Nanobody substitutions against an ABM domain-containing protein

Target, an ABM domain-containing protein: MIVGTMDPRNATTREDRLMIVVQGDFTIKPGKRDEAIAAMTKVAKATQQEAGCIRYNFYADLEDPNRFIVYEEWESQAHLDAHLASDNPPPHMVEFRKANENIRESADVHFMTAERIQR

Starting nanobody, numbered sequentially: QVQLQESGGGLVQAGGSLRLSCATSTHLLSLGTMAWFRQAPGKEREFVAVLEGYFGNTDYANSVKNRFTISRDNAKNTVYLQMNSLKPEDTAVYYCAASNKWNRRLKEEDYDNWGQGTQVTVSS

Predicted starting complex, target first:
Amino acid sequence: MIVGTMDPRNATTREDRLMIVVQGDFTIKPGKRDEAIAAMTKVAKATQQEAGCIRYNFYADLEDPNRFIVYEEWESQAHLDAHLASDNPPPHMVEFRKANENIRESADVHFMTAERIQR
Amino acid sequence: QVQLQESGGGLVQAGGSLRLSCATSTHLLSLGTMAWFRQAPGKEREFVAVLEGYFGNTDYANSVKNRFTISRDNAKNTVYLQMNSLKPEDTAVYYCAASNKWNRRLKEEDYDNWGQGTQVTVSS
């Protein structure tokens, strides 16, 4: 029987233990900033309640009023995949995608794996 | 580089449906924008549908709007094109393409990774 080799010491990969970090840089269409902030505020509050969401917020650039970043931390790739799903998406993501069609000009998105350093 | 592989093409009667798949060699979220193009015999390659990779916004050529749907399954690293109400004029080789830019309004030259294509033939 080789069941004993499946103990917890051998079952978890490094990839399973790492959180996922996302940084998205976007620009907003001229004249759409107030609409964008409202939509981003709403989707961030809802996303923070999703399973596996550690952090999710938007931040404004100090020099360019139409430039924002989103910063996200997820417990796993599977949680992020569910957040961004095409089939059975979270209702707040459906709503945000509709709003986003009229407000966003461009995006540049980076995906990383990370471990939080404690002490 | 990223490998794209289309499948699901074939022969179908007018009014029928097919679903095309585009499997990728890397996680879909590491790709910016995914699109389907098609090329009929003797014609230039033309845009069909696009999915922007982060928020999942989509767009379609007018000729396929309301009949075709682009979607993705992130866990399977696969993009789909569901084609309903097929017409003989939909007959073409269908190509999956990817760009590292996040924009639904990319030009064909902005797509730097292409699959080999899958044949769709719609008979009357």
């Amino acid at each position: 029987m080789i069941v004993g080799t499946m103990d917890p010491r051998n079952a978890t990969t490094r990839e399973d233990r790492l959180m996922i970090v996302v940084q998205g840089d976007f620009t907003i269409k001229p004249g759409k900033r107030d609409e964008a902030i409202a939509a981003m505020t709403k989707v961030a509050k809802a996303t923070q309640q999703e399973a596996g969401c550690i952090r999710y917020n938007f931040y404004a650039d100090l020099e360019d009023p139409n430039r924002f970043i989103v910063y996200e931390e997820w417990e796993s790739q599977a949680h992020l995949d569910a957040h961004l799903a095409s089939d059975n998406p979270p209702p707040h993501m459906v709503e945000f995608r509709k709003a986003n069609e009229n407000i966003r000009e461009s995006a540049d998105v980076h995906f990383m794996t990370a471990e939080r350093i404690q002490r | 580089q990223v490998q794209l592989q289309e499948s699901g093409g074939g022969l179908v009667q007018a009014g029928g449906s097919l679903r095309l798949s585009c499997a990728t060699s890397t996680h879909l979220l590491s790709l910016g924008t995914m699109a389907w193009f098609r090329q009929a015999p003797g014609k230039e390659r033309e845009f069909v549908a696009v999915l922007e990779g982060y928020f999942g916004n989509t767009d379609y050529a007018n000729s396929v709007k309301n009949r075709f749907t682009i979607s993705r399954d992130n866990a399977k690293n696969t993009v789909y094109l569901q084609m309903n109400s097929l017409k003989p004029e939909d007959t073409a080789v269908y190509y999956c393409a990817a760009s590292n830019k996040w924009n639904r309004r990319l030009k064909e030259e902005d797509y730097d990774n292409w699959g080999q294509g899958t044949q769709v033939t719609v008979s009357s």

All structures and binding effects described here were predicted by computer, not measured in a laboratory.

The first candidate made Tyr54Trp in CDR2 of the starting nanobody, the initial template. Tyr54 had rested against target Val22, Val109 and Phe111 and hydrogen-bonded to Glu72. Predicted affinity fell sharply. The nanobody could not be placed reliably, perhaps because the larger ring, lacking the hydroxyl, fitted poorly in otherwise unchanged surroundings.

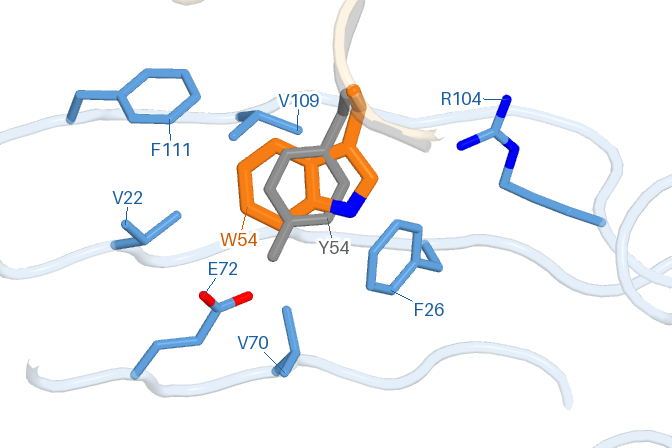
Tyr54Trp, with the old side chain gray, the new one orange, and target residues including Val22, Glu72 and Val109 blue. The close-ups each come from a single predicted structure, whose polar contacts are dashed; some don't hold up in repeat predictions, and the text doesn't count them.

The next candidate combined His27Phe and Leu29Ile in CDR1, Phe55Gln in CDR2 and Arg104Lys in CDR3. His27 had hydrogen-bonded to target Gln77 and Asp81, Leu29 had touched target Leu80, Leu84 and Phe111, and Phe55 had lain against target Phe26, Phe96, Asn100 and Arg104. The binder's own Arg104 had grazed target Glu101. The set was predicted to be deleterious. No dependable complex emerged, and no single substitution could be blamed.

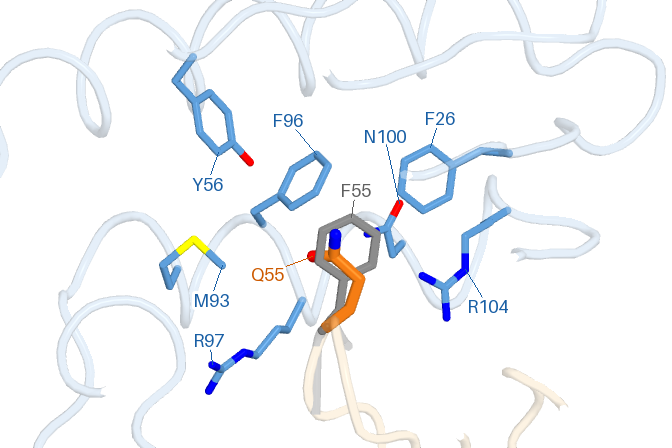
Phe55Gln near target Phe26, Phe96 and Asn100.

Leu29Met altered only the leucine beside target Leu80, Leu84 and Phe111. Predicted affinity held steady, and the template was kept. Methionine retained those partners and added target Asp81, suggesting that another flexible hydrophobic chain could cover the patch equally well.

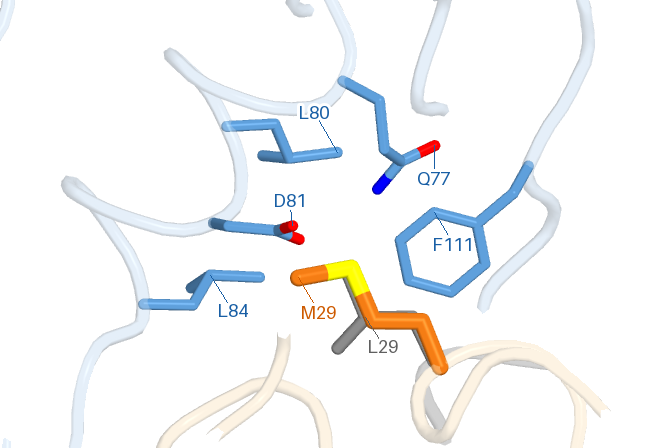
Leu29Met beside target Leu80, Asp81, Leu84 and Phe111.

Leu51Ala shortened a CDR2 residue that only brushed target Ser86. This lowered predicted affinity and left the binding mode uncertain. So marginal a contact did not explain the loss.

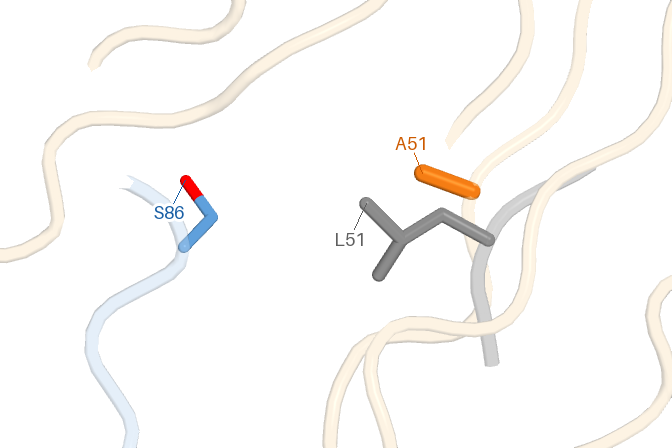
Leu51Ala with target Ser86.

Asn57Tyr replaced a CDR2 residue that touched target Glu101 and hydrogen-bonded to the backbone of target Arg97. It was predicted to be neutral and was not adopted. Tyrosine spread across target Arg97, Asn100, Glu101 and Arg104, hydrogen-bonding to Asn100 and the Arg97 and Glu101 backbones. The cost of stripping water from these polar groups may have offset the added contacts.

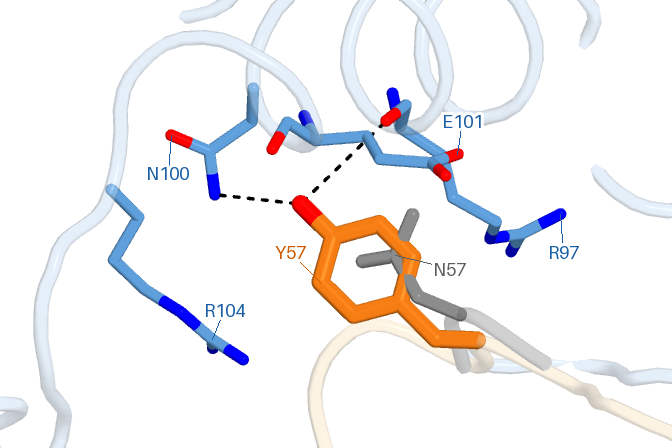
Asn57Tyr with target Arg97, Asn100, Glu101 and Arg104.

His27Asn changed the binder's hydrogen-bonding partner for target Gln77 and Asp81. Predicted affinity dropped. There was no trustworthy structure to inspect, but asparagine may have been too short to bridge these residues, a helical turn apart.

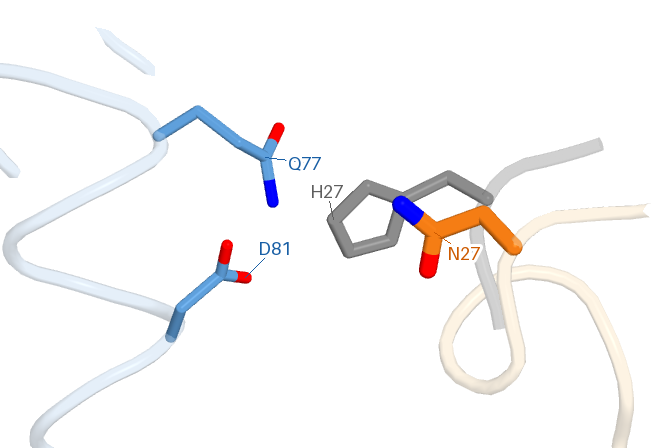
His27Asn with target Gln77 and Asp81.

Another candidate joined Leu29Phe, Leu51Asp, Tyr54Trp and Arg104Lys. On the target, the old residues had respectively met the Leu80 patch, brushed Ser86, bonded to Glu72 and grazed Glu101. The combination was predicted to be neutral, so the template stood. Phe29 touched target Leu84 and Phe111, Asp51 had no stable partner, and Lys104 formed a salt bridge with target Glu101. Trp54 lay against target Gly24, Phe26, Val70, Ala107 and Val109, while framework Arg72 lost its bond to the target Leu84 backbone. The accompanying substitutions apparently made tryptophan tolerable, though which of them mattered was unclear.

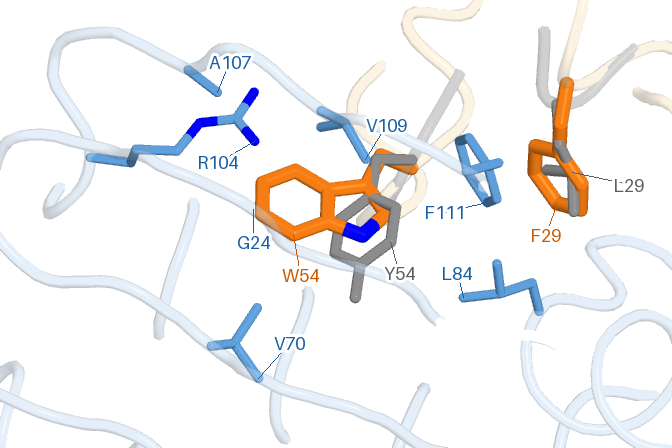
Tyr54Trp and Leu29Phe among target Gly24, Val70, Leu84, Val109 and Phe111.

Trp102Tyr changed a CDR3 ring lying across Ala107, Asp108, Val109 and Phe111 on a target strand. Predicted affinity rose, and this candidate became the template. Tyrosine touched just Ala107 and Val109 there. The contacts alone did not explain the gain, although a smaller ring may have settled more easily against the strand.

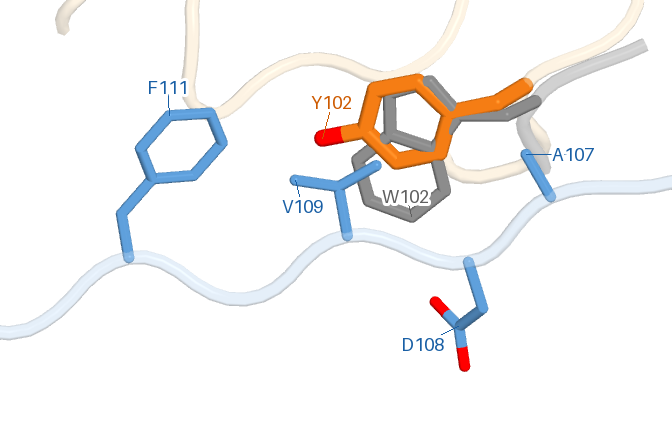
Trp102Tyr against target Ala107, Asp108, Val109 and Phe111.

Phe55Lys replaced a ring that now sat among target Phe26, Met93, Phe96 and Asn100. It was predicted to be strongly deleterious. No reliable arrangement was found, probably because a charged amine suited this largely hydrophobic pocket poorly.

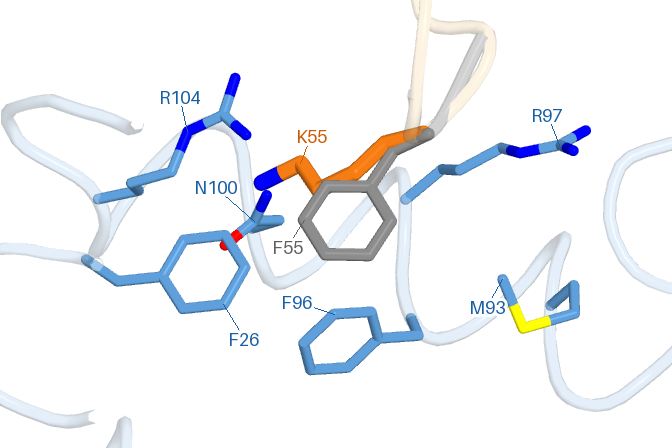
Phe55Lys laid onto the template's pose, near target Phe26, Met93 and Phe96.

With Tyr54Ile, the substitution fell on the residue touching target Val22, Leu84, Val109 and Phe111 and bonding to Glu72. A large fall in predicted affinity followed, with no convincing placement. Hydrophobicity alone seemed insufficient, since isoleucine offered neither an aromatic ring's reach nor a side-chain hydrogen bond.

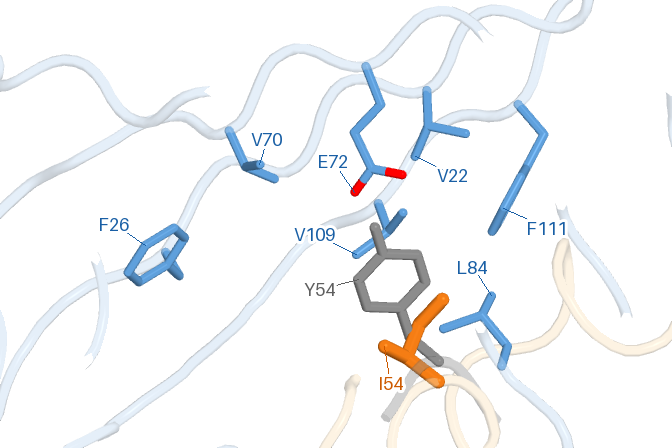
Tyr54Ile with target Val22, Glu72, Leu84 and Val109.

Phe55Trp returned to the pocket formed by target Phe26, Met93, Phe96 and Asn100. Predicted affinity was essentially unchanged, and phenylalanine stayed. Tryptophan traded target Met93 for Phe58 and Arg104, while binder Arg104 lost a salt bridge to target Glu101. The pocket appeared to accept a larger aromatic without rewarding it.

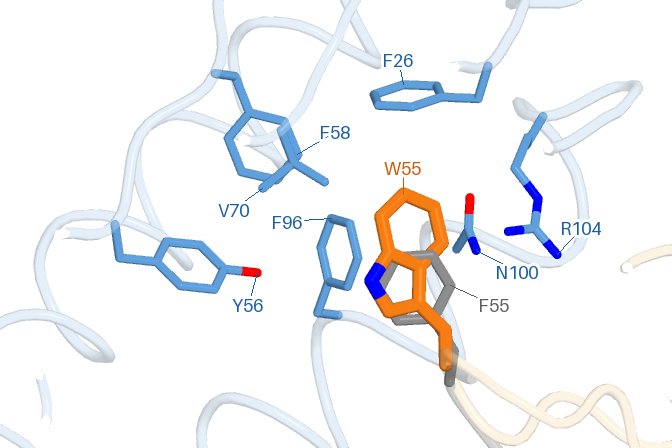
Phe55Trp among target Phe26, Phe58, Phe96 and Arg104.

Tyr102Phe removed the hydroxyl from the ring on target Ala107 and Val109. The prediction was neutral, leaving tyrosine in the template. Phenylalanine kept both contacts and added target Asp108, so the hydroxyl was probably dispensable.

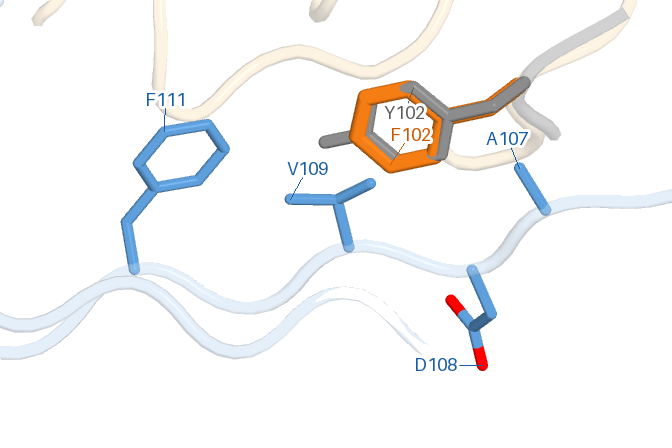
Tyr102Phe beside target Ala107, Asp108 and Val109.

His27Thr, Ser30Ile, Asn57Tyr and Tyr102Lys came together. His27 had bonded to target Gln77 and Asp81, Ser30 in CDR1 had skimmed target Phe111, Asn57 had bonded to target Arg97, and Tyr102 had covered target Ala107 and Val109. Predicted affinity fell steeply, and the complex was poorly defined. Asn57Tyr had been neutral on the earlier template, which cast suspicion on the others without singling one out.

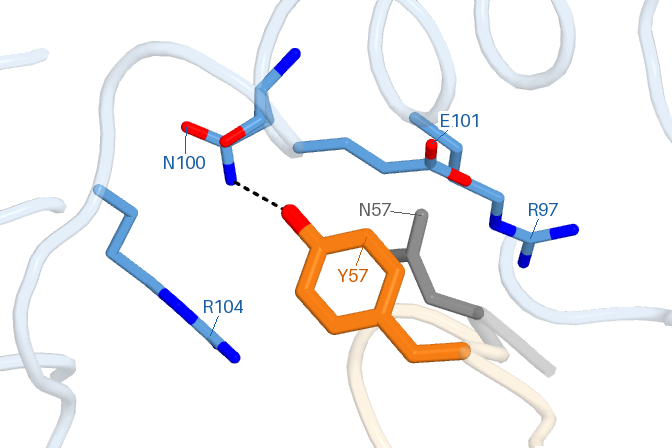
Asn57Tyr near target Arg97, Asn100, Glu101 and Arg104.

The following candidate carried Ser30Arg, Glu52Asp, Asn57Met and Tyr102Phe. Glu52 in CDR2 had formed a salt bridge with target Arg104, and the others had met target Phe111, Arg97 and the Ala107 strand, respectively. Together they were predicted to be deleterious. Asp52 kept the bridge and Phe102 the strand contacts, but Arg30 found no lasting partner. Met57 lay against target Arg97, Asn100 and Glu101 without the backbone hydrogen bond, one possible contributor to the loss.

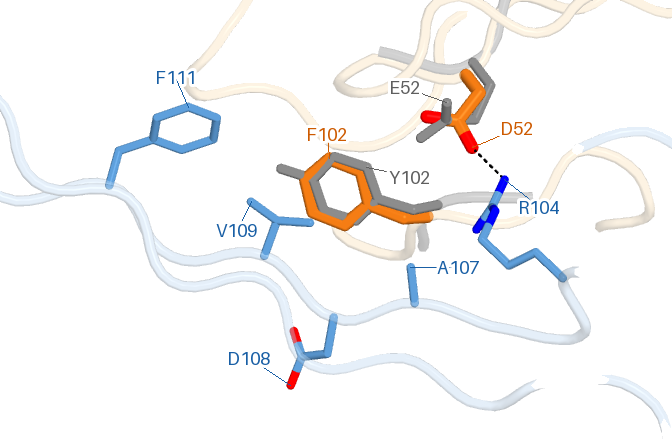
Tyr102Phe and Glu52Asp with target Arg104, Ala107 and Val109.

Asp110Glu lengthened a CDR3 residue that had no persistent target contact. It was predicted to be beneficial and entered the template. Glutamate had no such contact either, so the interface offered no direct explanation.

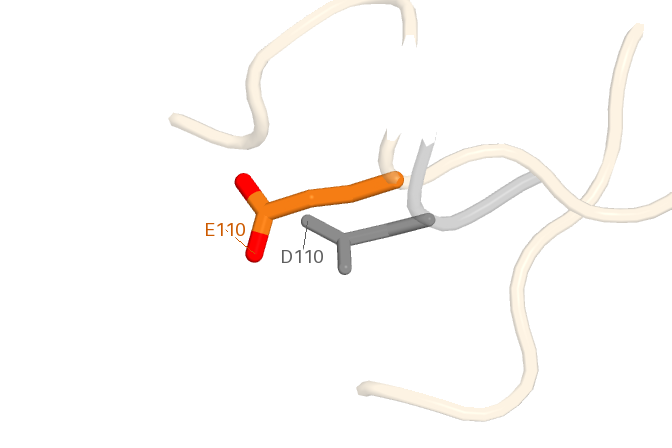
Asp110Glu, with no target residue close enough to draw.

Glu52Gln, Tyr54Lys, Asn57Asp and Tyr102Leu were then combined. On the target, the old residues had respectively paired with Arg104, bonded to Glu72 amid hydrophobic neighbors, bonded to Arg97, and covered Ala107 through Val109. The predicted effect was severely deleterious, with no credible binding mode. Losing a salt bridge and two aromatic rings at once was a plausible cause.

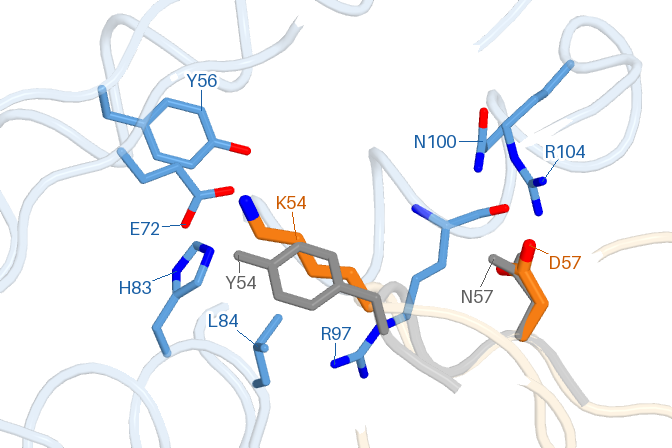
Tyr54Lys and Asn57Asp laid onto the template's pose, near target Glu72, Leu84, Arg97 and Asn100.

Next came Leu28Ile in CDR1 with Arg104Leu, Arg105Gly and Leu106Tyr in CDR3. Of these binder residues, only Arg104 had consistently engaged the target, making a salt bridge to its Glu101. Predicted affinity increased, and all four joined the template. None of the new side chains held a steady target contact. However, binder Glu52 gained packing against target Arg104, Tyr102 gained a backbone hydrogen bond to that arginine, and binder Asn103 met target Ser106. CDR3 may have settled differently, but the credit belonged to the group.

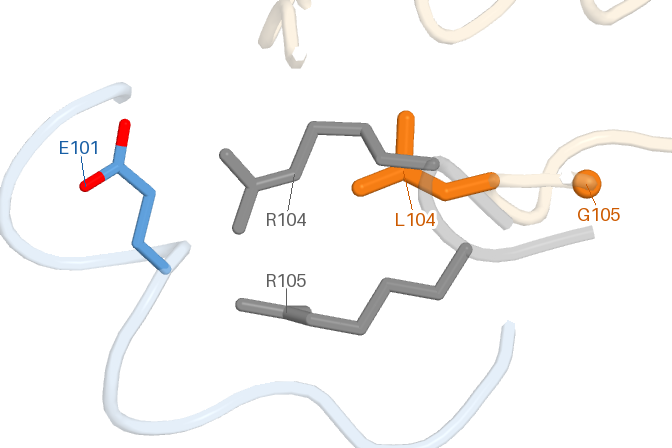
Binder Arg104Leu and Arg105Gly with target Glu101.

Ser30Tyr replaced the serine that only skimmed target Phe111. The substitution was predicted to be beneficial and was retained. Tyrosine leaned against Phe111 and hydrogen-bonded to target Gln77. Its ring and hydroxyl probably suited this mixed surface in a way that isoleucine and arginine, tried only in combinations, could not.

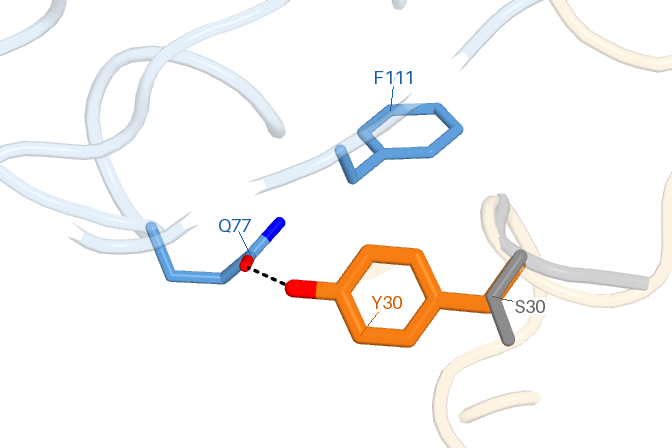
Ser30Tyr with target Gln77 and Phe111.

That candidate was the best overall, with predicted affinity far above the start and a confidently modelled interface. It carried Leu28Ile, Ser30Tyr, Trp102Tyr, Arg104Leu, Arg105Gly, Leu106Tyr and Asp110Glu.

Final nanobody: QVQLQESGGGLVQAGGSLRLSCATSTHILYLGTMAWFRQAPGKEREFVAVLEGYFGNTDYANSVKNRFTISRDNAKNTVYLQMNSLKPEDTAVYYCAASNKYNLGYKEEEYDNWGQGTQVTVSS

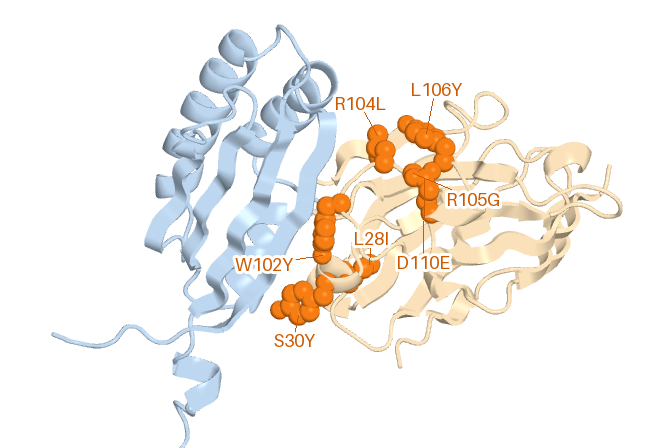
The final complex, with the target pale blue, the binder pale orange, and side chains that differ from the start as orange spheres.

The predictions favored an aromatic core on the binder: tyrosine at 54 to reach target Glu72 amid hydrophobic residues, phenylalanine or tryptophan at 55 against target Phe26 and Phe96, and tyrosine or phenylalanine at 102 on the target strand. In CDR1 they favored histidine at 27 for target Gln77 and Asp81, leucine or methionine at 29 for the target Leu84 patch, and tyrosine at 30. The best design also kept an acid at 52 opposite target Arg104 and a hydrogen-bond donor at 57 for the target Arg97 backbone, whereas the salt bridge to target Glu101 was expendable. As single substitutions, the predictions argued against lysine at 55, isoleucine or tryptophan at 54, asparagine at 27 and alanine at 51.